# Nanobody mutations against an ASCH domain-containing protein

Target, an ASCH domain-containing protein: MKCLSVKQPYADLILSGRKTIENRHWNAAYRGDLLIHASANVDAEGCKRLGIDPAKLAKGAILGKVRMVDVIKYDSLDKFRFLYTKHFAPDAYYDEGKTFGLVMTQPQRFPKPVLLKGRLGMFEVRLTRTGRIETNAKRQK

Starting nanobody, numbered sequentially along the chain: EVQLVESGGGLVQAGESLRLSCAASGSISRALAVGWYRQPPGKQREGVAAIRRDGTAYYAESVKGRFAISKANAKNTVYLQMNSLRPEDTAVYYCKVDTIYAGYWGQGTQVTVSS

Modelled complex:
């Protein structure tokens, strides 16, 4: 199953359903189920700007999954700004011609985070025969 | 929970002005963003103008220079001054307040601009 590593607080915002767009400077053809991994790094400035206490945020773990349904290309700073309360990124993230929004629906938070090291981009996470996340590091990519 | 009530809509002729108001039932001073959206007949809802908590205001390209958004935190009210109105500005106008927890919508107010 595809997995995406996201800094806190944005990973939590995705799985609460509050954040429905994850911004990247790359396009993706993939559509379907997507595991959301909270990276080891926290965006401290994002936490301050959004008024979120970082102390209770999970890190270095898969938190749940979403359904990736679309990718939009931002063709102006104003389009980026009007989607602020869907992506929660600062204006400085916008790079003309290079900024894309991964559109996500159906957030499903797992009862317990699954500890796993993240990787860059969309990476593959192996599942067991019962559909659980394989936690044996030798069997992961 | 925040309740929002829009007012100030109506029927006007092209070139005229209207001022929309949105009264909030609670404080808007800490909202991440407050703004105005519109739904033209037979089209999807689109952004018109918004103000973030830091005071940054931004506008759709189609209304820049004609519309001005403001807020009065002491009155928990958001305003949209609409000048030089055009028939294509005809829409239901909605107020929106976004907190970190949720987005809240008003019921909408109709603006109709006749040629």
């Amino acid at each position: 199953m595809k997995c995406l590593s996201v800094k806190q607080p944005y990973a939590d915002l995705i799985l609460s359903g509050r954040k429905t767009i994850e911004n990247r400077h790359w396009n993706a053809a993939y559509r379907g189920d997507l595991l959301i991994h909270a990276s080891a790094n926290v965006d401290a400035e994002g936490c301050k700007r959004l008024g979120i206490d970082p102390a209770k945020l999970a890190k270095g773990a898969i938190l749940g999954k979403v359904r990736m349904v679309d990718v939009i290309k931002y063709d102006s700073l104003d389009k980026f700004r009007f989607l602020y309360t869907k992506h929660f990124a600062p204006d400085a993230y916008y790079d003309e011609g290079k900024t894309f929004g991964l559109v996500m629906t159906q957030p499903q938070r797992f009862p317990k985070p699954v500890l796993l090291k993240g990787r860059l981009g969309m990476f593959e996470v192996r599942l067991t025969r019962t559909g659980r996340i394989e936690t044996n590091a030798k069997r992961q990519k | 929970e925040v309740q929002l009530v829009e007012s100030g809509g109506g029927l006007v002729q092209a070139g005229e002005s209207l001022r929309l108001s949105c009264a909030a039932s609670g404080s808007i001073s800490r909202a991440l963003a407050v703004g105005w959206y519109r739904q033209p007949p037979g089209k999807q809802r689109e952004g018109v103008a918004a103000i973030r908590r830091d005071g940054t205001a931004y506008y759709a390209e189609s209304v820049k220079g004609r519309f001005a958004i403001s807020k009065a935190n002491a009155k928990n009210t958001v305003y949209l001054q609409m000048n030089s109105l055009r028939p294509e500005d005809t829409a239901v106008y909605y107020c929106k307040v976004d907190t970190i927890y949720a987005g809240y919508w008003g019921q909408g107010t109709q603006v109709t601009v006749s040629s």

Everything said here about binding, including structures and outcomes, came from computational prediction rather than measurement.

## p.Asp98Glu/p.Thr99Arg/p.Tyr101Trp

This CDR3 variant was expected to reduce affinity relative to the starting nanobody. Glu98 kept the salt bridge to target Arg18 but lost aspartate's hydrogen bond to target Thr85, perhaps because of its extra length. Arg99 preserved a backbone hydrogen bond to Arg18. Trp101 added packing against target Asp12, Leu13, Ser16 and Ile52, evidently without compensating.

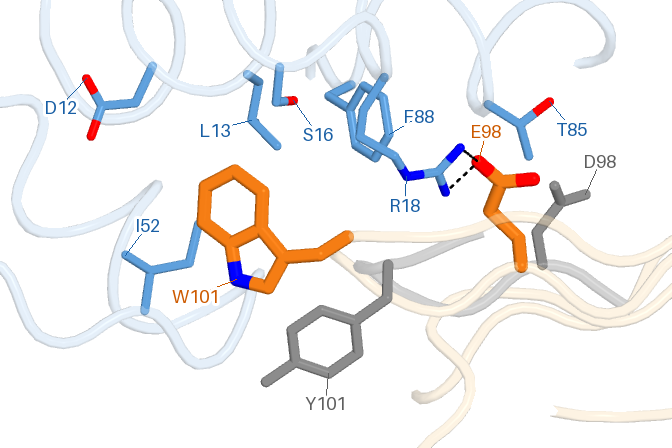
p.Tyr101Trp and p.Asp98Glu near target Leu13, Arg18 and Thr85, with old side chains gray, new ones orange and target residues blue. In every panel, a dashed line is a polar contact in that particular model; the text counts only contacts that most of the models share.

## p.Tyr59Leu/p.Asp98Glu/p.Gly103Leu

Predicted binding was greatly reduced. No reliable complex emerged, so the new contacts could not be assessed. Binder Tyr59 and Gly103 had only grazed the target, whereas Asp98 had engaged target Arg18 and Thr85.

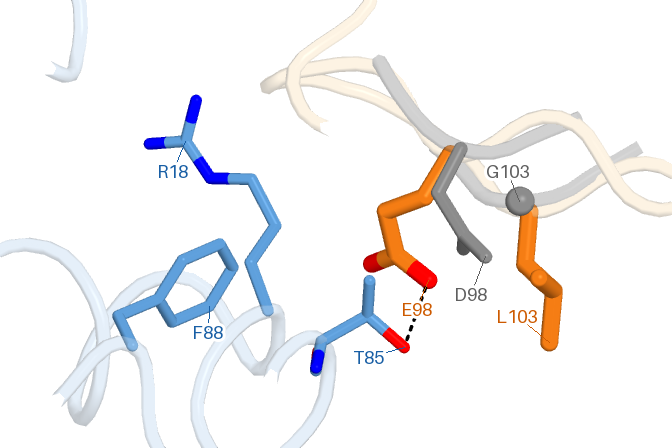
p.Asp98Glu and p.Gly103Leu with target Arg18, Thr85 and Phe88.

## p.Ala50Leu/p.Arg52Tyr/p.Tyr59His

These CDR2 mutations were predicted to be damaging. Tyr52 still lay against target Tyr84 but, being neutral, gave up the salt bridge to target Asp91. Leu50 gained packing on target Phe82, while binder Tyr58 lost that contact and moved its hydrogen bond from the target's Arg81 backbone to Asp91. His59 remained peripheral.

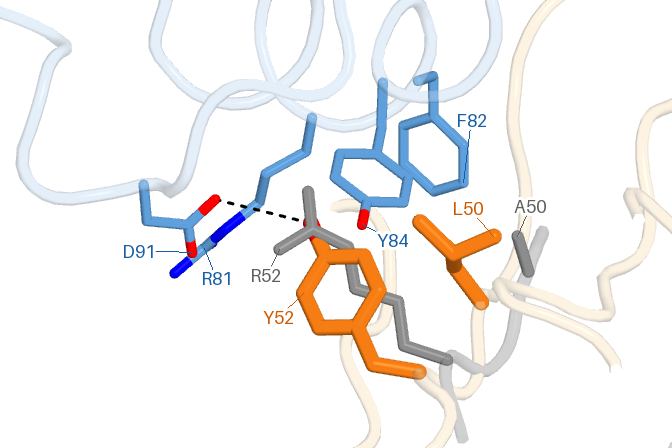
p.Arg52Tyr and p.Ala50Leu beside target Arg81, Phe82, Tyr84 and Asp91.

## p.Arg52Leu/p.Tyr59Phe

The variant was expected to be a much weaker binder. Leu52 retained packing on target Tyr84 but could not pair with target Asp91, and Phe59 made as little contact as tyrosine had. The missing charge was the likeliest cause, despite a new hydrogen bond from binder Tyr37 to the target's Phe82 backbone.

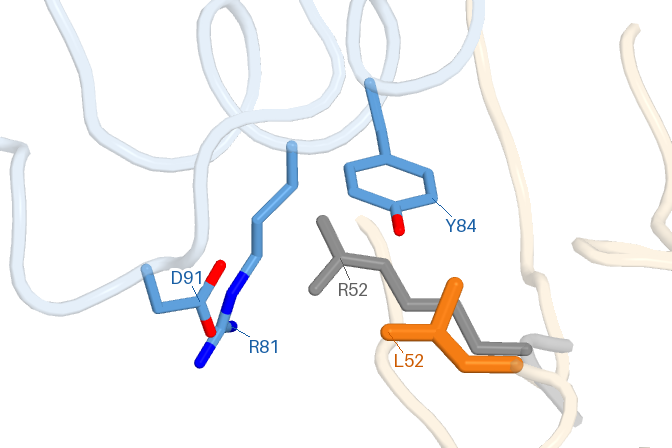
p.Arg52Leu with target Arg81, Tyr84 and Asp91.

## p.Leu32Phe/p.Arg52Leu/p.Ala102Gly

Predicted affinity decreased sharply, and the nanobody could not be placed with confidence. Binder Leu32 had rested against target Leu50 and Phe88, and Ala102 had bonded to target Arg18 through its backbone. Added bulk at 32, greater flexibility at 102 or the lost charge at 52 could each have contributed.

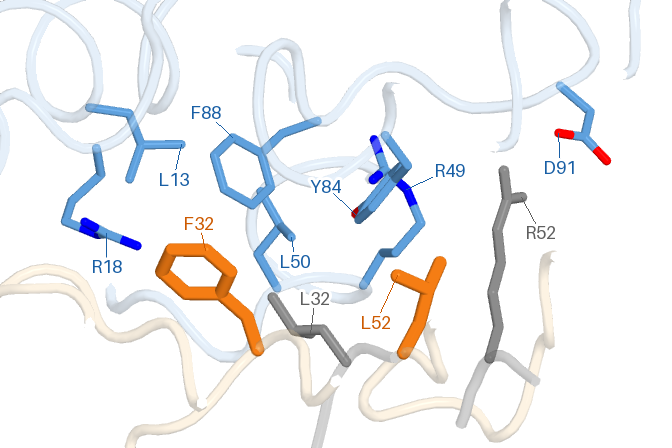
p.Leu32Phe and p.Arg52Leu among target Leu50, Tyr84, Phe88 and Asp91.

## p.Ile100Val/p.Tyr101Ala

This pair was predicted to be tolerated, with no clear gain, so the parent sequence stayed. The shorter Val100 no longer reached target Leu13 or Phe88, but held on to target Leu50 and Ile52 and kept its backbone hydrogen bond to Arg18. Tyr101 had made little contact, which probably explained why its ring was dispensable here.

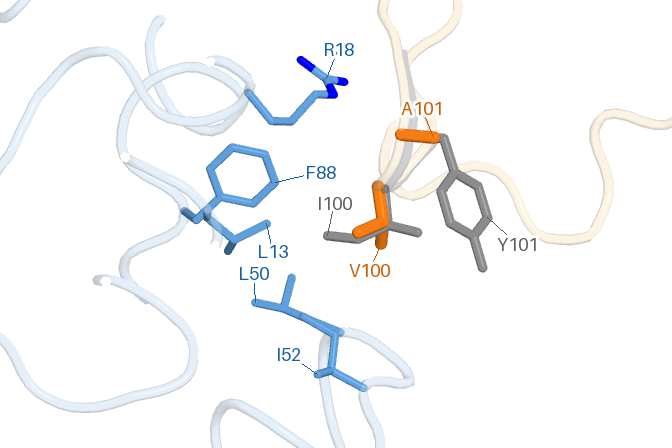
p.Ile100Val and p.Tyr101Ala near target Leu13, Arg18, Leu50, Ile52 and Phe88.

## p.Ala33Met/p.Tyr58Phe

These mutations were expected to enhance affinity, and the variant became the parent sequence. In CDR1, Ala33 had scarcely reached target Thr85, whereas the longer Met33 packed against both Tyr84 and Thr85. Phe58 lost the hydrogen bond to the target's Arg81 backbone but still covered Arg81 and Phe82. Methionine's added nonpolar contact plausibly drove the gain, though it was not tested alone.

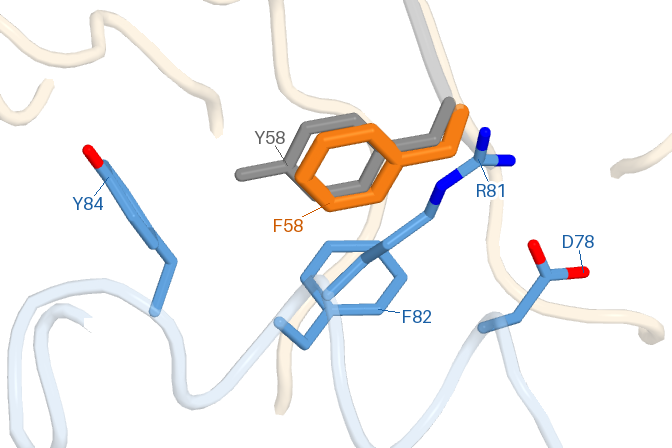
p.Tyr58Phe beside target Asp78, Arg81, Phe82 and Tyr84.

## p.Leu32Ile/p.Thr99Tyr/p.Gly103Glu

Predicted binding was improved, and all three mutations were carried into the new parent sequence. Glu103 placed a carboxylate where glycine had no side chain, forming salt bridges with target Arg18 and Lys86. Ile32 exchanged target Leu50 for Thr85 while keeping Phe88, and Tyr99 preserved the backbone bond to Arg18. Binder Tyr101 also settled against target Leu13.

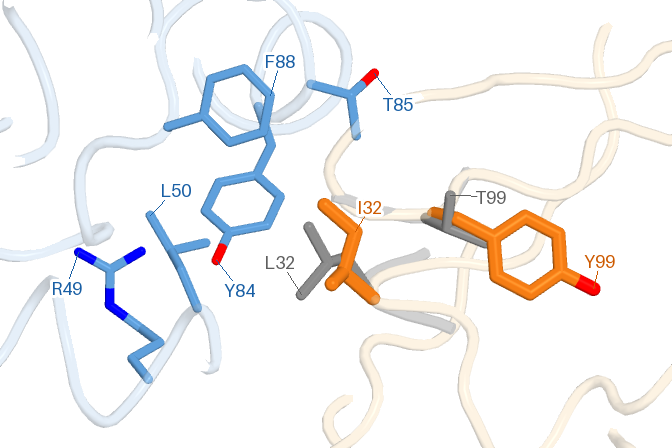
p.Leu32Ile and p.Thr99Tyr with target Leu50, Tyr84, Thr85 and Phe88.

## p.Arg52Lys/p.Arg53Ala/p.Phe58Trp

This variant was expected to be a weaker binder than the parent sequence. Lys52 kept the contacts with target Tyr84 and Asp91 and avoided arginine's close approach to target Arg81, a like charge. Ala53 lost the hydrogen bond to the target's Arg49 backbone, and Trp58 still packed against Arg81 and Phe82. The lost bond or the larger ring may have been responsible.

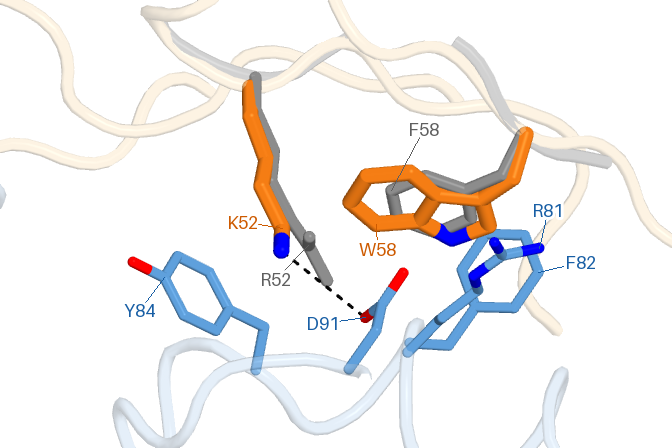
p.Arg52Lys and p.Phe58Trp facing target Arg81, Phe82, Tyr84 and Asp91.

## p.Met33Leu/p.Phe58Ile

The pair was predicted to be highly damaging. Both residues kept their predecessors' partners, but binder Ile32 and Asp98 stopped packing on target Thr85, and Tyr99 lost its bond to target Arg18. Branched side chains may have fitted less well than flexible methionine and flat phenylalanine, even though binder Ile32 and Tyr101 gained other contacts.

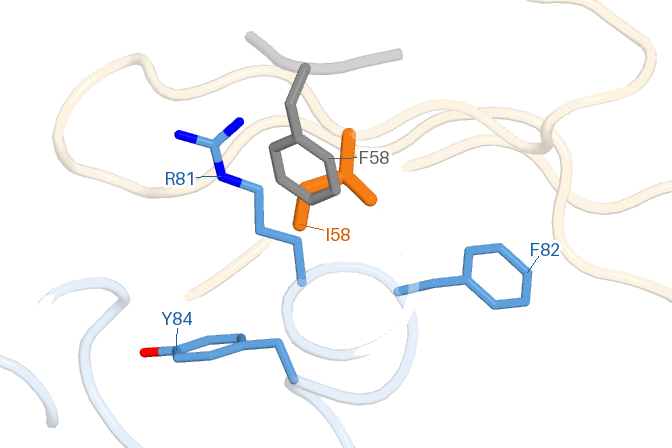
p.Phe58Ile with target Arg81, Phe82 and Tyr84.

## p.Arg53Lys/p.Tyr101Trp

Predicted binding was essentially unchanged, and neither mutation was kept. Lys53 lost the hydrogen bond to the target's Arg49 backbone, while Trp101 extended the packing from target Leu13 to Ser16 and Ile52. Either the effects cancelled or neither mattered much.

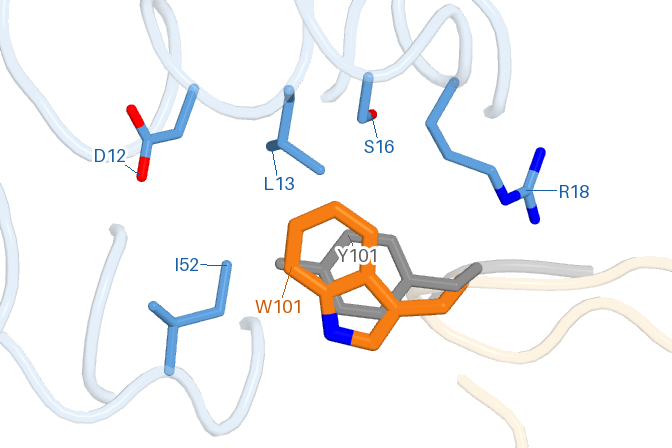
p.Tyr101Trp near target Asp12, Leu13, Ser16, Arg18 and Ile52.

## p.Met33Trp/p.Tyr101Gln

These mutations were expected to reduce affinity greatly. Trp33 reached target Phe82 as well as Tyr84 and Thr85, while Gln101 left target Leu13. Binder Ile32 lost its packing on Thr85, and binder Arg53 and Ala102 lost their hydrogen bonds. Since alanine had been tolerated at 101 in an earlier background, the bulky indole at 33 was the stronger suspect.

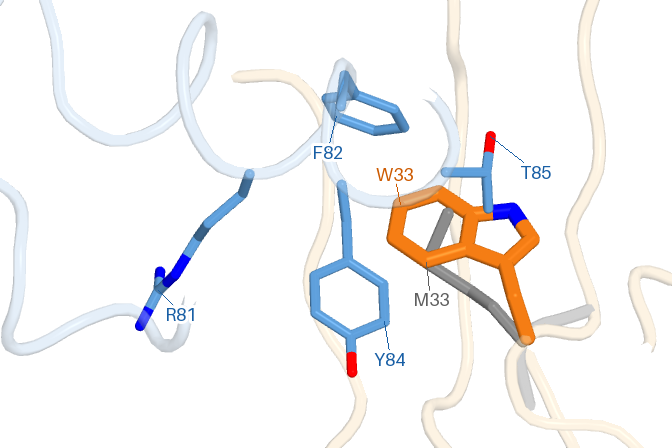
p.Met33Trp against target Arg81, Phe82, Tyr84 and Thr85.

## p.Arg52Ile/p.Phe58Ala

A much weaker binder was expected from this variant. Ile52 packed on target Tyr84 without the salt bridge to Asp91. Ala58 still touched target Arg81 and Phe82, and now Asp78, but a methyl group offers far less surface than a ring. Binder Ala102 also lost its backbone bond to target Arg18.

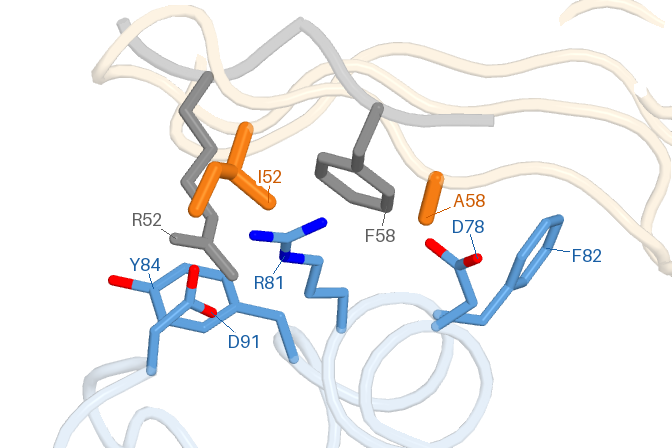
p.Arg52Ile and p.Phe58Ala with target Asp78, Arg81, Phe82, Tyr84 and Asp91.

## p.Arg52Asn/p.Asp98Ser/p.Tyr99Pro

Predicted affinity decreased. The short, neutral Asn52 lost target Asp91 and only brushed Tyr84. Ser98 stayed against target Thr85, but neither it nor binder Glu103 formed a salt bridge with target Arg18. Even Pro99 kept the backbone bond to Arg18, so the lost charge pairs seemed the better explanation.

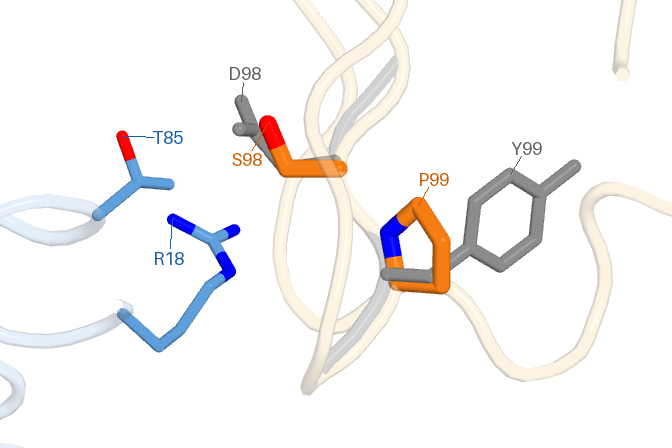
p.Asp98Ser and p.Tyr99Pro beside target Arg18 and Thr85.

## p.Phe58Trp/p.Tyr59Met

Predicted binding was severely reduced. Trp58 packed on target Arg81 but no longer on Phe82, Met59 remained marginal, and binder Ile32 lost target Thr85. New contacts from binder Tyr101 to target Asp12 and Ser16 did not make up the loss. Both variants carrying Trp58 had fallen behind, suggesting that its ring was too large.

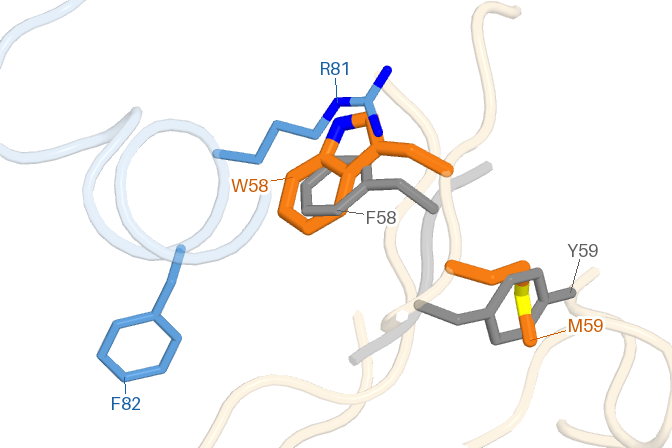
p.Phe58Trp and p.Tyr59Met near target Arg81 and Phe82.

## p.Ile32Leu/p.Tyr99Arg

These mutations were predicted to be neutral and were not carried forward. Leu32 returned from target Thr85 to Leu50 while keeping Phe88, and Arg99 maintained the backbone bond to target Arg18. That Ile32 and Tyr99 could be replaced pointed indirectly to Glu103 as the source of the earlier gain.

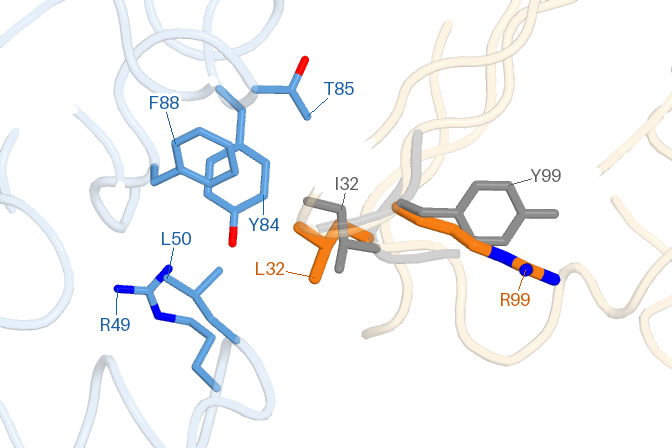
p.Ile32Leu and p.Tyr99Arg with target Leu50, Tyr84, Thr85 and Phe88.

## p.Arg52Lys/p.Ile100Val

This pair was predicted to be advantageous, and both mutations were kept. Lys52 preserved the contacts with target Tyr84 and Asp91 without approaching the like charge of Arg81. Val100 gave up target Leu13 and Phe88 but held Leu50 and Ile52, while binder Ile32 gained target Leu50 and Tyr84. Reduced repulsion and repacking may have outweighed the loss of binder Asp98's salt bridge to target Arg18.

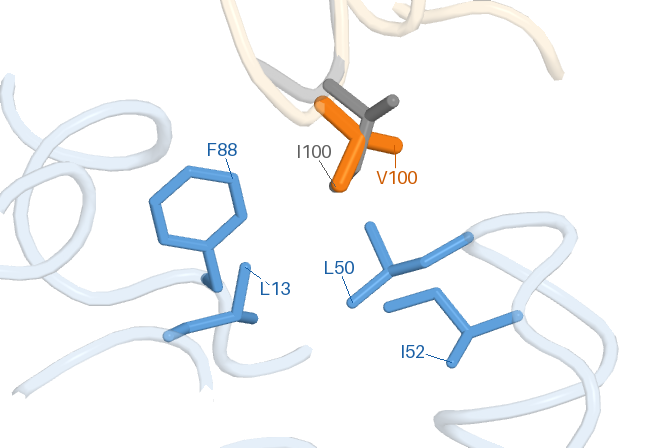
p.Ile100Val among target Leu13, Leu50, Ile52 and Phe88.

## The final design and the target's preferences

The best design carried p.Leu32Ile/p.Ala33Met/p.Arg52Lys/p.Tyr58Phe/p.Thr99Tyr/p.Ile100Val/p.Gly103Glu. Its interface was modelled with confidence, and it was expected to be a much stronger binder than the starting nanobody.

Final sequence: EVQLVESGGGLVQAGESLRLSCAASGSISRAIMVGWYRQPPGKQREGVAAIKRDGTAFYAESVKGRFAISKANAKNTVYLQMNSLRPEDTAVYYCKVDYVYAEYWGQGTQVTVSS

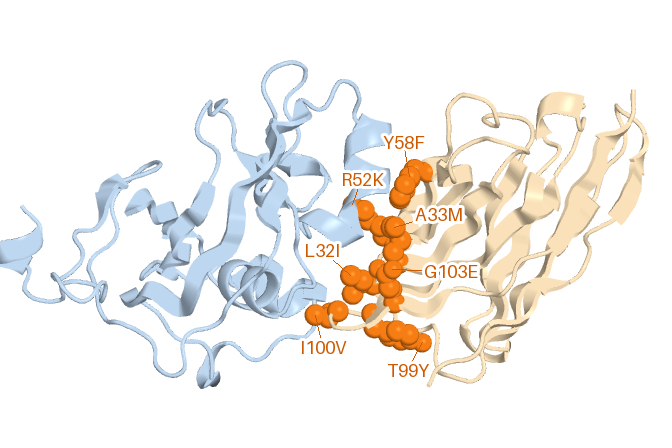
The final complex, with the target pale blue, the binder pale orange and side chains that differ from the start as orange spheres.

The predictions favored moderately sized nonpolar side chains along the target's helices. These were isoleucine or leucine at binder position 32 against target Phe88, methionine at 33 against Tyr84 and Thr85, phenylalanine at 58 against Arg81 and Phe82, and valine or isoleucine at 100 against Leu50 and Ile52.

They also favored a positive charge at binder position 52, with lysine in the best design, to meet target Asp91. Target Arg18 was held by Glu103 and by the backbone of binder residues 99, 100 and 102, with side chains at 99 and 101 appearing more flexible in what they allowed. Binder Asp98 stayed against target Thr85, and framework Lys64 paired with target Asp78, although binder Glu61 remained near that like charge.

The predictions argued against neutral residues at binder position 52, leucine or tryptophan at 33, and tryptophan or aliphatic residues at 58. Every variant replacing Asp98 or Tyr59 also fell behind, which Tyr59's sparse contacts did not explain. Because mutations always came in combination, these preferences remained inferences.